# Fitting a helical minibinder to an acidic patch on CutA

How can a small protein grip a surface rich in glutamates and exposed backbone, with little hydrophobic area? Polar groups already have good partners in water, so a binder that covers them must offer something in exchange. This site on the divalent-cation tolerance protein CutA, from an unclassified Polynucleobacter, posed that problem for a 78-residue minibinder.

Target sequence: MSKICLLITTFPSAEEAQVFGKLVVGNHLAACIQIQAPCTSIYQWEGVLETTQEYPVHIKTASSNKEALKKFIREHHSYEVPEIVCIDVDDVDTTYAEWVVNQTNKENKK

Starting binder: RGEEELRRRALEVVLGYFEEFLRTGPFGDDPSADQAFSLIYVAVMEEAPPEIFEFVRDHKREFKNVVRERLREWKASR

In silico complex, binder last:
């Protein structure tokens, strides 16, 4: 049913988000990465309440690439345990979904 | 033994970027360890020899802890 998914992760700097985005789009692991405005994250880590600034990113990719993209994030992210959240896209414009799938098909890109 | 040499070289690279960034200002006034390591990590990924990046990537906790400690020392000395 769902041809594409939205994957969400966060970075501690805008520079890391940008470099990561170039890698995932350039390697055809995603069609698009949208780097959001910085946010304030509040969470507990090892018993300490932390408040920090982070840069959320929204990544559109083919559902068939989901596991490869998760692996790429784990391998390239500066965090040891990065946020990796996937949302299956229930309703999407057909032409847009086709574009996303085509951008992530390595056979058409060399 | 080869791992010990890679660790030493990787540490020199990471601390070199740390000192450079303290001097040139990309950290800002009060960076967190995550922010400081993030900027260093990107520099290593883009500029360091591939085997150095791979070693830092595979030992992220170790190198972030080094950066955290140096950052604490730097803040305390101000």

All structures here were modeled, so every effect on binding is a prediction, not a measurement. Each trial applied swaps to the current lead, initially the starting binder. Residues belong to the binder unless marked as target or CutA residues.

## Trial 1

E46D + R57Q + R61F altered three charged residues. Binder E46 lay against target V19 near the like-charged target E15, R57 touched target E75, and R61 formed a salt bridge with target E80.

The variant ranked worse. Q57 hydrogen-bonded to target E75's backbone, but D46 only grazed target V19, and F61 met target E80 without a complementary charge. Those losses may have outweighed the new bond.

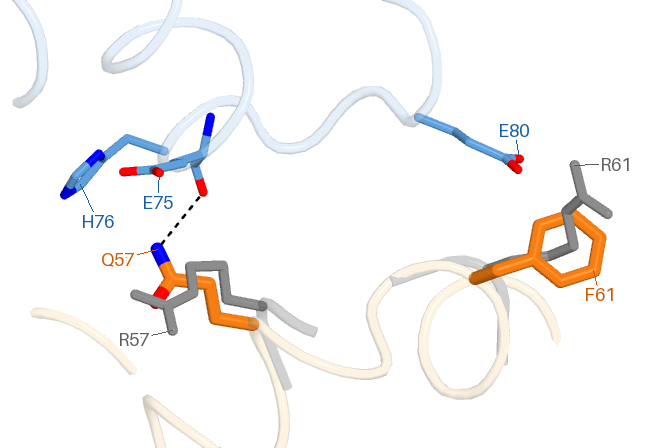
R61F and R57Q near target E75, H76 and E80, with old side chains gray, new ones orange and target residues blue. Each close-up shows one of several predicted models, with close polar atoms joined by dashes; only those that persist from model to model count as bonds in the text.

## Trial 2

F37R + Y41R + V42F reworked helix 2. F37 had rested on target S78, Y41 on target H76, H77 and S78, and V42 on target E15, E16 and V19.

Computed binding went down sharply. The variant could not be placed reliably, so its contacts offered no explanation, though replacing this much packing surface plausibly spoiled the fit.

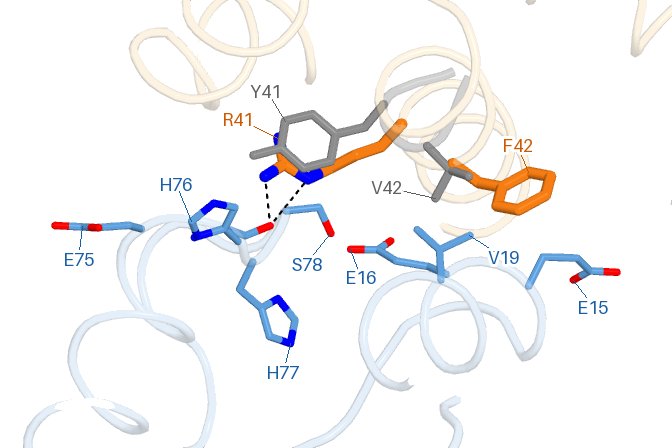
Y41R and V42F with target E15, E16, V19 and E75 through S78.

## Trial 3

S38K replaced a small serine that sat against target P12 and hydrogen-bonded to target S13 and E16.

This swap alone brought a large predicted loss and left no dependable binding arrangement. Lysine's charge might seem suited to an acidic patch, but its long chain probably could not fit where serine's hydroxyl did.

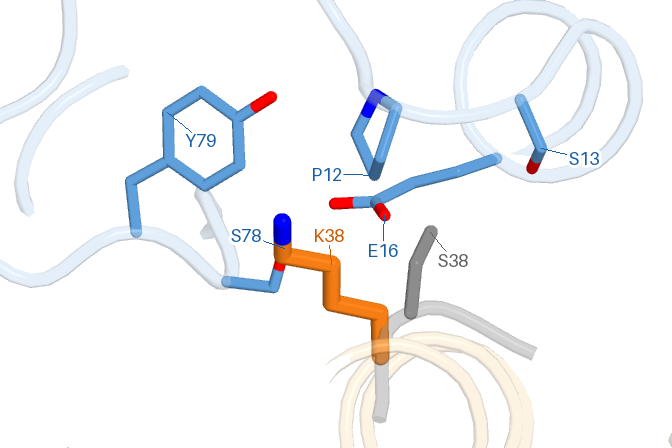
S38K among target P12, S13, E16, S78 and Y79.

## Trial 4

Before Q35E + F37Q + L39N, Q35 skimmed target P12 and Q53, F37 covered target S78, and L39 leaned on target E15.

The design ranked far lower. All three new residues made only faint contact, and K60 slipped off target S78. New contacts from Y41 and M45 apparently could not make up for the lost hydrophobic packing.

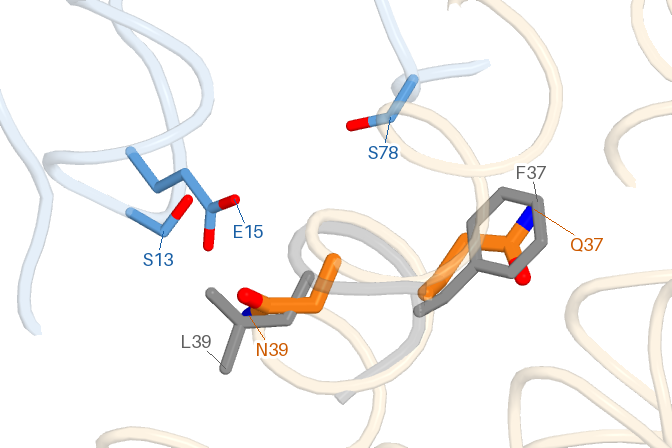
L39N and F37Q beside target S13, E15 and S78.

## Trial 5

S32D + L39A + R57F changed a loop serine that brushed target T52, along with the residues touching target E15 and E75.

The combination was predicted to weaken binding greatly. D32 hydrogen-bonded to target T52 and F57 lay across target R74 and E75, while A39 lost steady contact. Shortening L39 may have been costly, but that swap was not isolated.

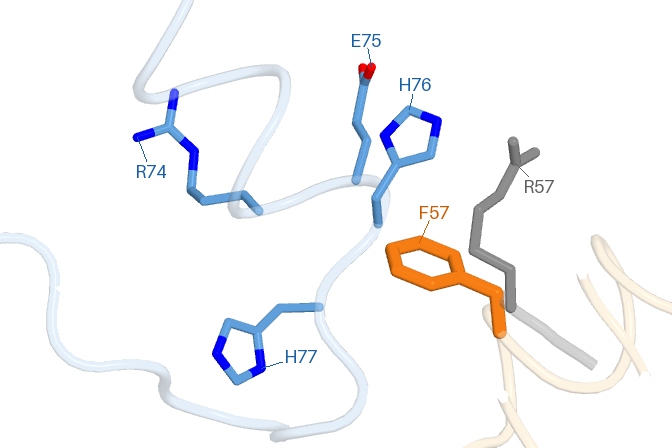
R57F with target R74 through H77.

## Trial 6

Y41W enlarged an aromatic residue that lay along target H76, H77 and S78 and hydrogen-bonded to target H76's backbone.

It ranked higher and became the current lead. W41 gave up the hydrogen bond but kept the packing and also reached target E16. M45 settled against target L23 and H76, and binder E46 no longer sat close to target E15. The broader ring probably filled the site better.

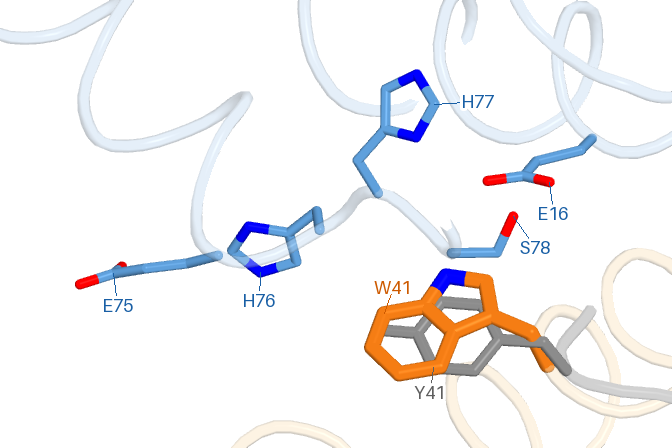
Y41W with target E16 and E75 through S78.

## Trial 7

F37Y + F53L + R61M involved the ring on target S78, a ring grazing target E75 and H76, and an arginine now salt-bridged to target E46 and E80.

Computed binding went down. Y37 kept its contact, L53 had no steady partner, and M61 touched target E80 without charge pairing. The missing salt bridges were a likely cause, although packing also shifted around W41, V42 and M45.

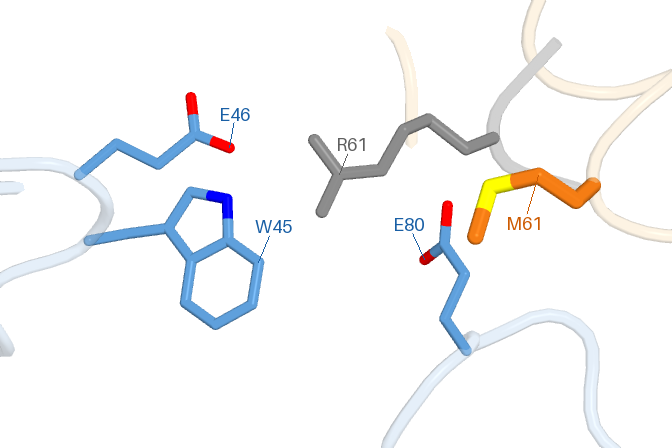
R61M near target W45, E46 and E80.

## Trial 8

L6R + E46L + K60R came next. L6 had no lasting target contact, binder E46 touched target V19, and K60 hydrogen-bonded to the backbone of target R74, H77 and Y79.

The result was a predicted gain, and all three swaps were carried forward. R6 stayed off the interface, and L46 gave target V19 a nonpolar partner. R60 kept the backbone bonds and added packing against target S78 and E80. Either interface swap could have helped.

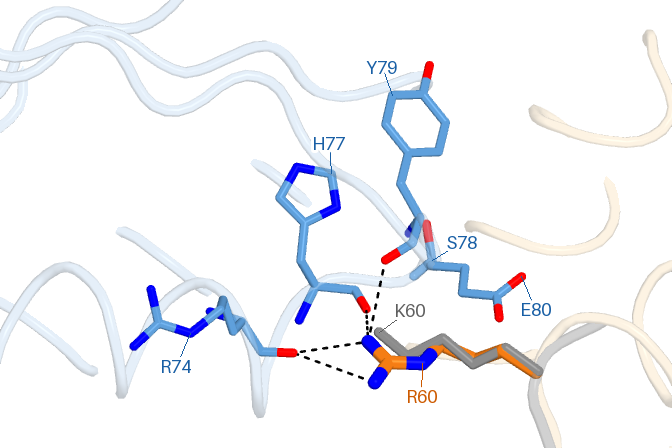
K60R with target R74 and H77 through E80.

## Trial 9

L39A + F53Y + R60I replaced the leucine on target E15, a phenylalanine just reaching target E75, and the arginine bonded to the target's backbone.

The variant ranked far worse, and its placement was uncertain. Isoleucine's side chain cannot donate hydrogen bonds, which suggested a lost anchor, though L39A may have contributed.

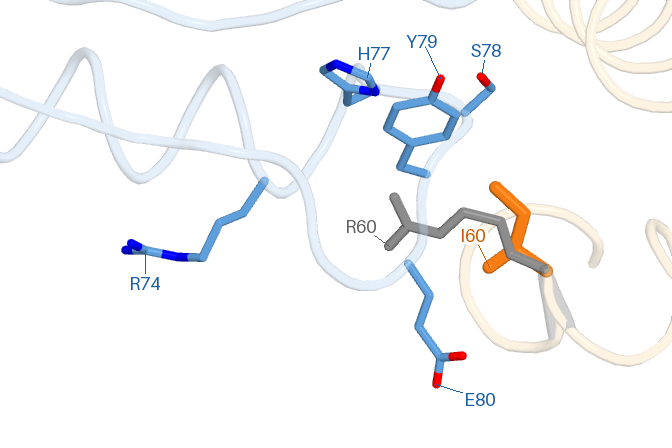
R60I, overlaid on the earlier design's pose, with target R74 and H77 through E80.

## Trial 10

Q35G + W41Y + S77R restored tyrosine where W41 spanned target E16, H76, H77 and S78. Q35 had only skimmed the target, and S77 had no steady contact.

This ranked lower. Y41 hydrogen-bonded to the backbone of target H76 and H77 but no longer packed against target E16, and M45 left target L23 and H76. Mirroring trial 6, this suggested that coverage mattered more here than hydrogen bonding.

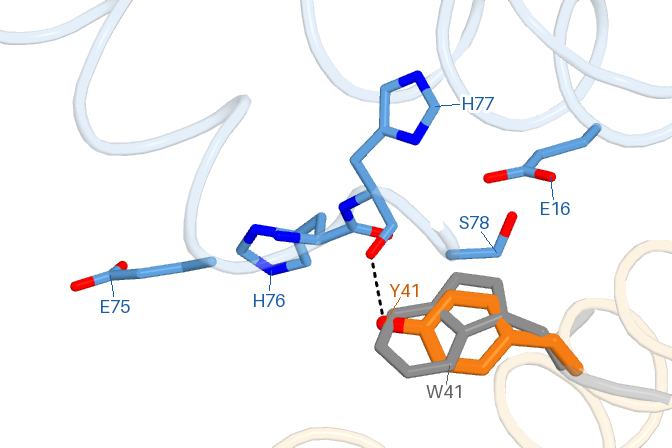
W41Y with target E16 and E75 through S78.

## Trial 11

D34N + F37H + L39Q changed residues resting on target Y79, S78 and E15, respectively.

A predicted loss followed. H37 still met target S78, but N34 and Q39 made only glancing contacts. R60 lost its packing with target S78, while W41 gained a backbone hydrogen bond. Looser packing along helix 2 was a plausible cause.

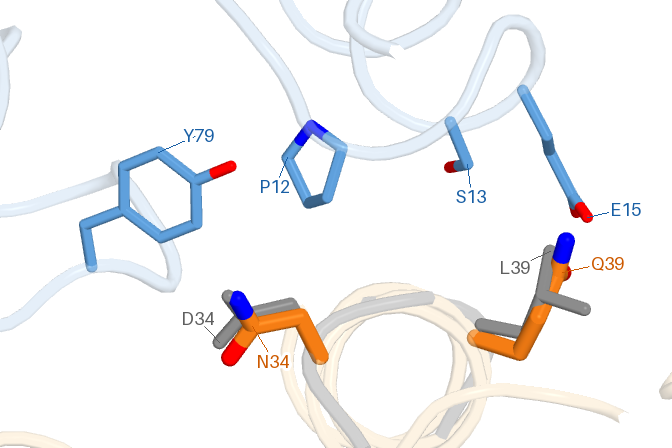
D34N and L39Q near target P12, S13, E15 and Y79.

## Trial 12

S38Y + W41Q + R60T exchanged the serine bonded to target S13 and E16, the broad ring beside target H76, and the arginine holding the target's backbone.

Computed binding fell steeply, with no trustworthy model of the complex. Crowding at position 38, reduced packing at 41 and shorter reach at 60 were all possible, but could not be separated.

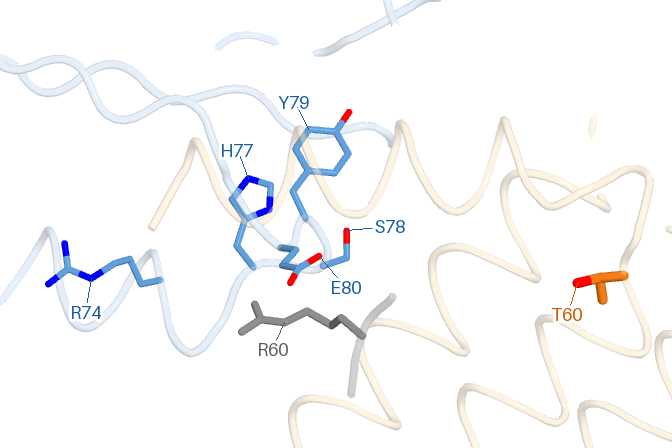
R60T, superimposed on the earlier design's pose, with target R74 and H77 through E80.

## Trial 13

D34P + R57L + R61K altered the contacts with target Y79 and E75 and the salt bridge to target E80.

The design ranked much lower. P34 only grazed target P12, L57 still touched target E75, and K61 bridged to target E46 while merely packing against target E80. These modest shifts did not explain so large a drop. Proline, which lacks a backbone NH, may have disturbed helix 2.

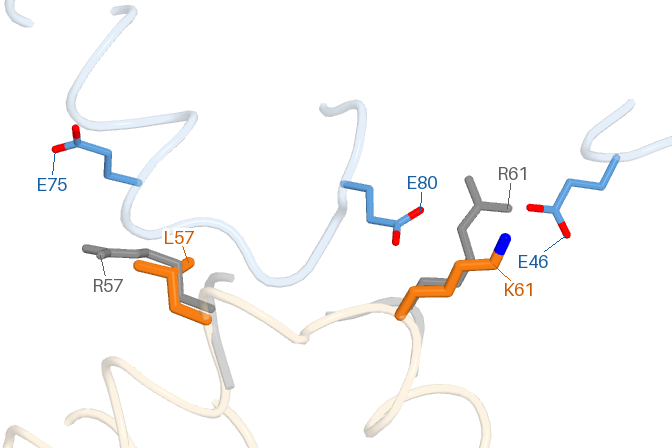
R61K and R57L beside target E46, E75 and E80.

## Trial 14

In F37L + S38M + R61K, the outgoing residues had covered target S78, hydrogen-bonded to target S13 and E16, and paired with target E80, respectively.

The predicted loss was large, and no convincing pose emerged. As with lysine in trial 3, extra bulk and a missing hydroxyl at position 38 were the likeliest problems.

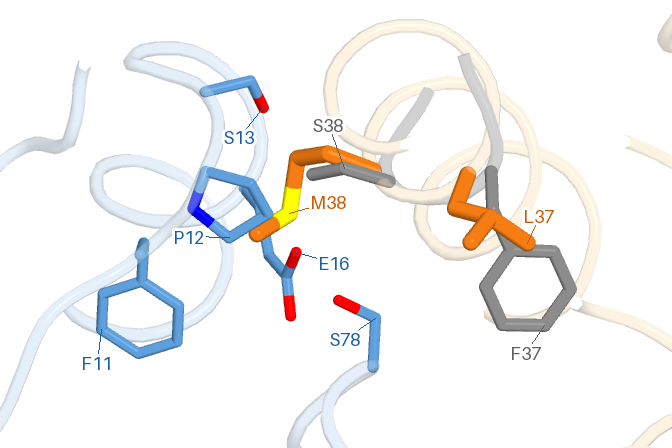
S38M and F37L, laid onto the earlier design's pose, with target F11, P12, S13, E16 and S78.

## Trial 15

D34A + D58E + R60K trimmed the residue on target Y79, lengthened one without steady contact, and returned the backbone-bonding arginine to lysine.

The ranking was essentially unchanged, so the current lead stayed. A34 touched the target lightly, and E58 remained unengaged. K60 bonded to the backbone of target H77 and Y79 but not target R74, while F53 gained packing with target H76. Lysine seemed a workable substitute, and D34 dispensable.

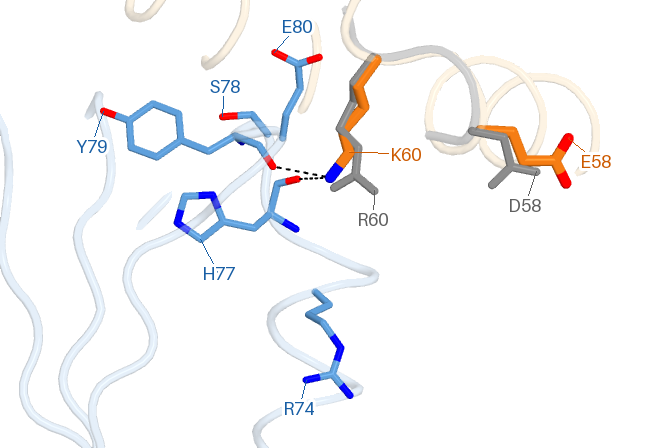
R60K and D58E with target R74 and H77 through E80.

## Trial 16

F37D put a short, acidic side chain in place of the ring lying on target S78.

On its own, it was predicted to weaken binding severely. D37 scarcely reached that serine, and packing also disappeared between D34 and target Y79, W41 and target E16, and M45 and target L23. The ring probably helped seat the whole helix, and added negative charge may have suited this acidic site poorly.

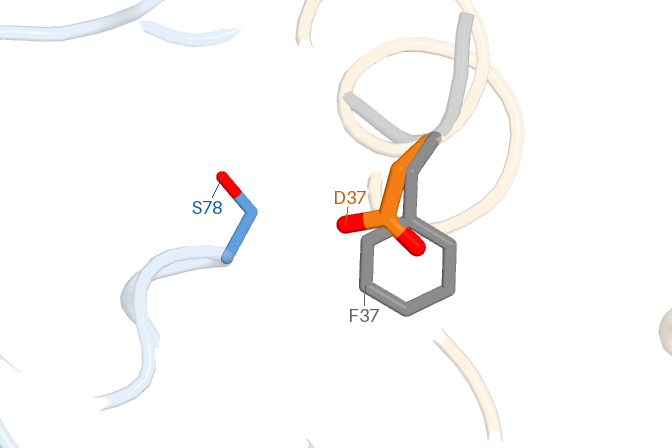
F37D beside target S78.

## Trial 17

P26K + A33V + D34S changed two residues with no steady target contact, plus the aspartate against target Y79.

Computed binding went up, making this the current lead. From its loop, K26 formed a salt bridge with target E15, which V42 now touched as well. V33 stayed unengaged, S34 brushed target P12 and Y79, and R60 lost its packing with target S78. The new charge pair was the likeliest benefit, though it was not tested alone.

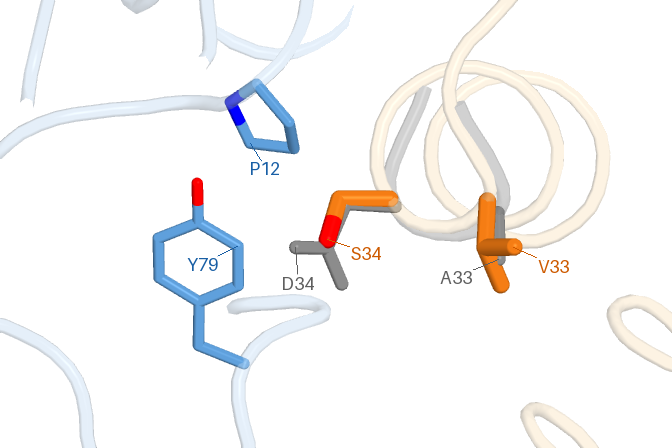
D34S and A33V near target P12 and Y79.

## Trial 18

S34E + L46V + R60N lengthened the serine near target Y79 and shortened both the leucine on target V19 and the arginine bonded to the target's backbone.

It ranked worse. E34 lay against target Y79, but V46 hardly reached target V19, and N60 bonded only to the backbone of target S78. Lost reach at positions 46 and 60 probably outweighed the added contact.

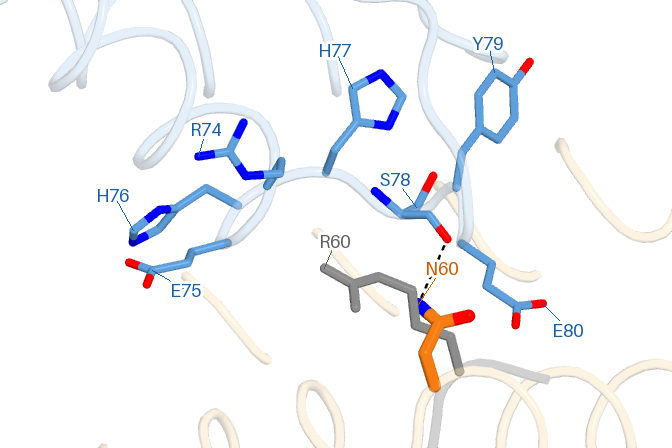
R60N with target R74 through E80.

## Trial 19

Q35M + S38H + R61K replaced the glutamine skimming target P12 and Q53, the serine bonded to target S13 and E16, and the arginine bridging target E46 and E80.

The variant ranked far lower and could not be positioned with confidence. Like every larger residue tried at position 38, histidine may simply have lacked room.

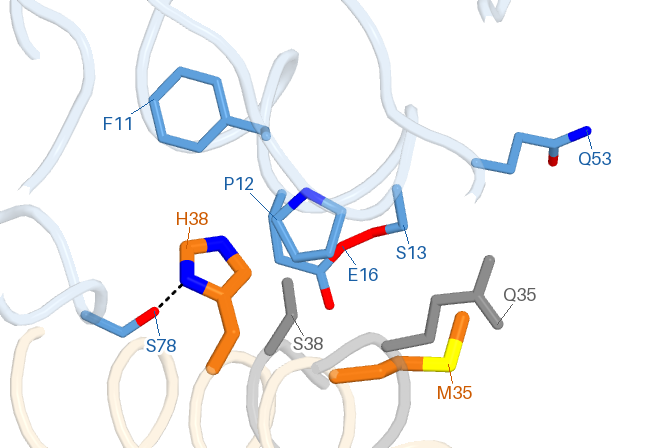
S38H and Q35M among target F11, P12, S13, E16, Q53 and S78.

## What this target wants from a binder

The best design came from trial 17 and ranked far better than the start, with a confidently modeled interface. It carried L6R + P26K + A33V + D34S + Y41W + E46L + K60R.

Final binder: RGEEERRRRALEVVLGYFEEFLRTGKFGDDPSVSQAFSLIWVAVMLEAPPEIFEFVRDHRREFKNVVRERLREWKASR

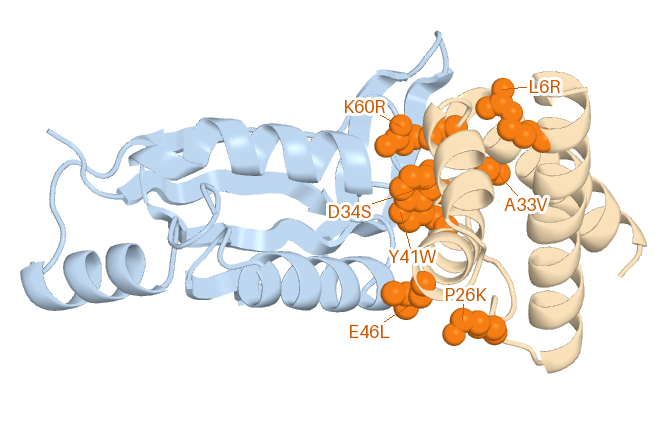
The final complex, with the target pale blue, the binder pale orange and side chains that differ from the start as orange spheres.

The predictions favored a closely fitted helix 2. That meant a small serine at 38 bonding to target S13 and E16, phenylalanine at 37 over target S78, and tryptophan at 41 stretching from target E16 to target H76, H77 and S78. Nonpolar L39, V42, M45 and L46 completed the face against target E15, E16, V19, L23 and H76.

Around that face, they favored long, positive side chains: arginine or lysine at 60 to donate hydrogen bonds to the target's backbone, arginine at 61 for target E46 and E80, and probably lysine at 26 for target E15.

They disfavored bulk at 38 and acid at 37, each shown by a single swap. Combined swaps also argued against small or polar residues at 39, short ones at 60, neutral ones at 61 and possibly proline at 34. Even on this acidic surface, positive charge appeared useful only where it left the central packing intact.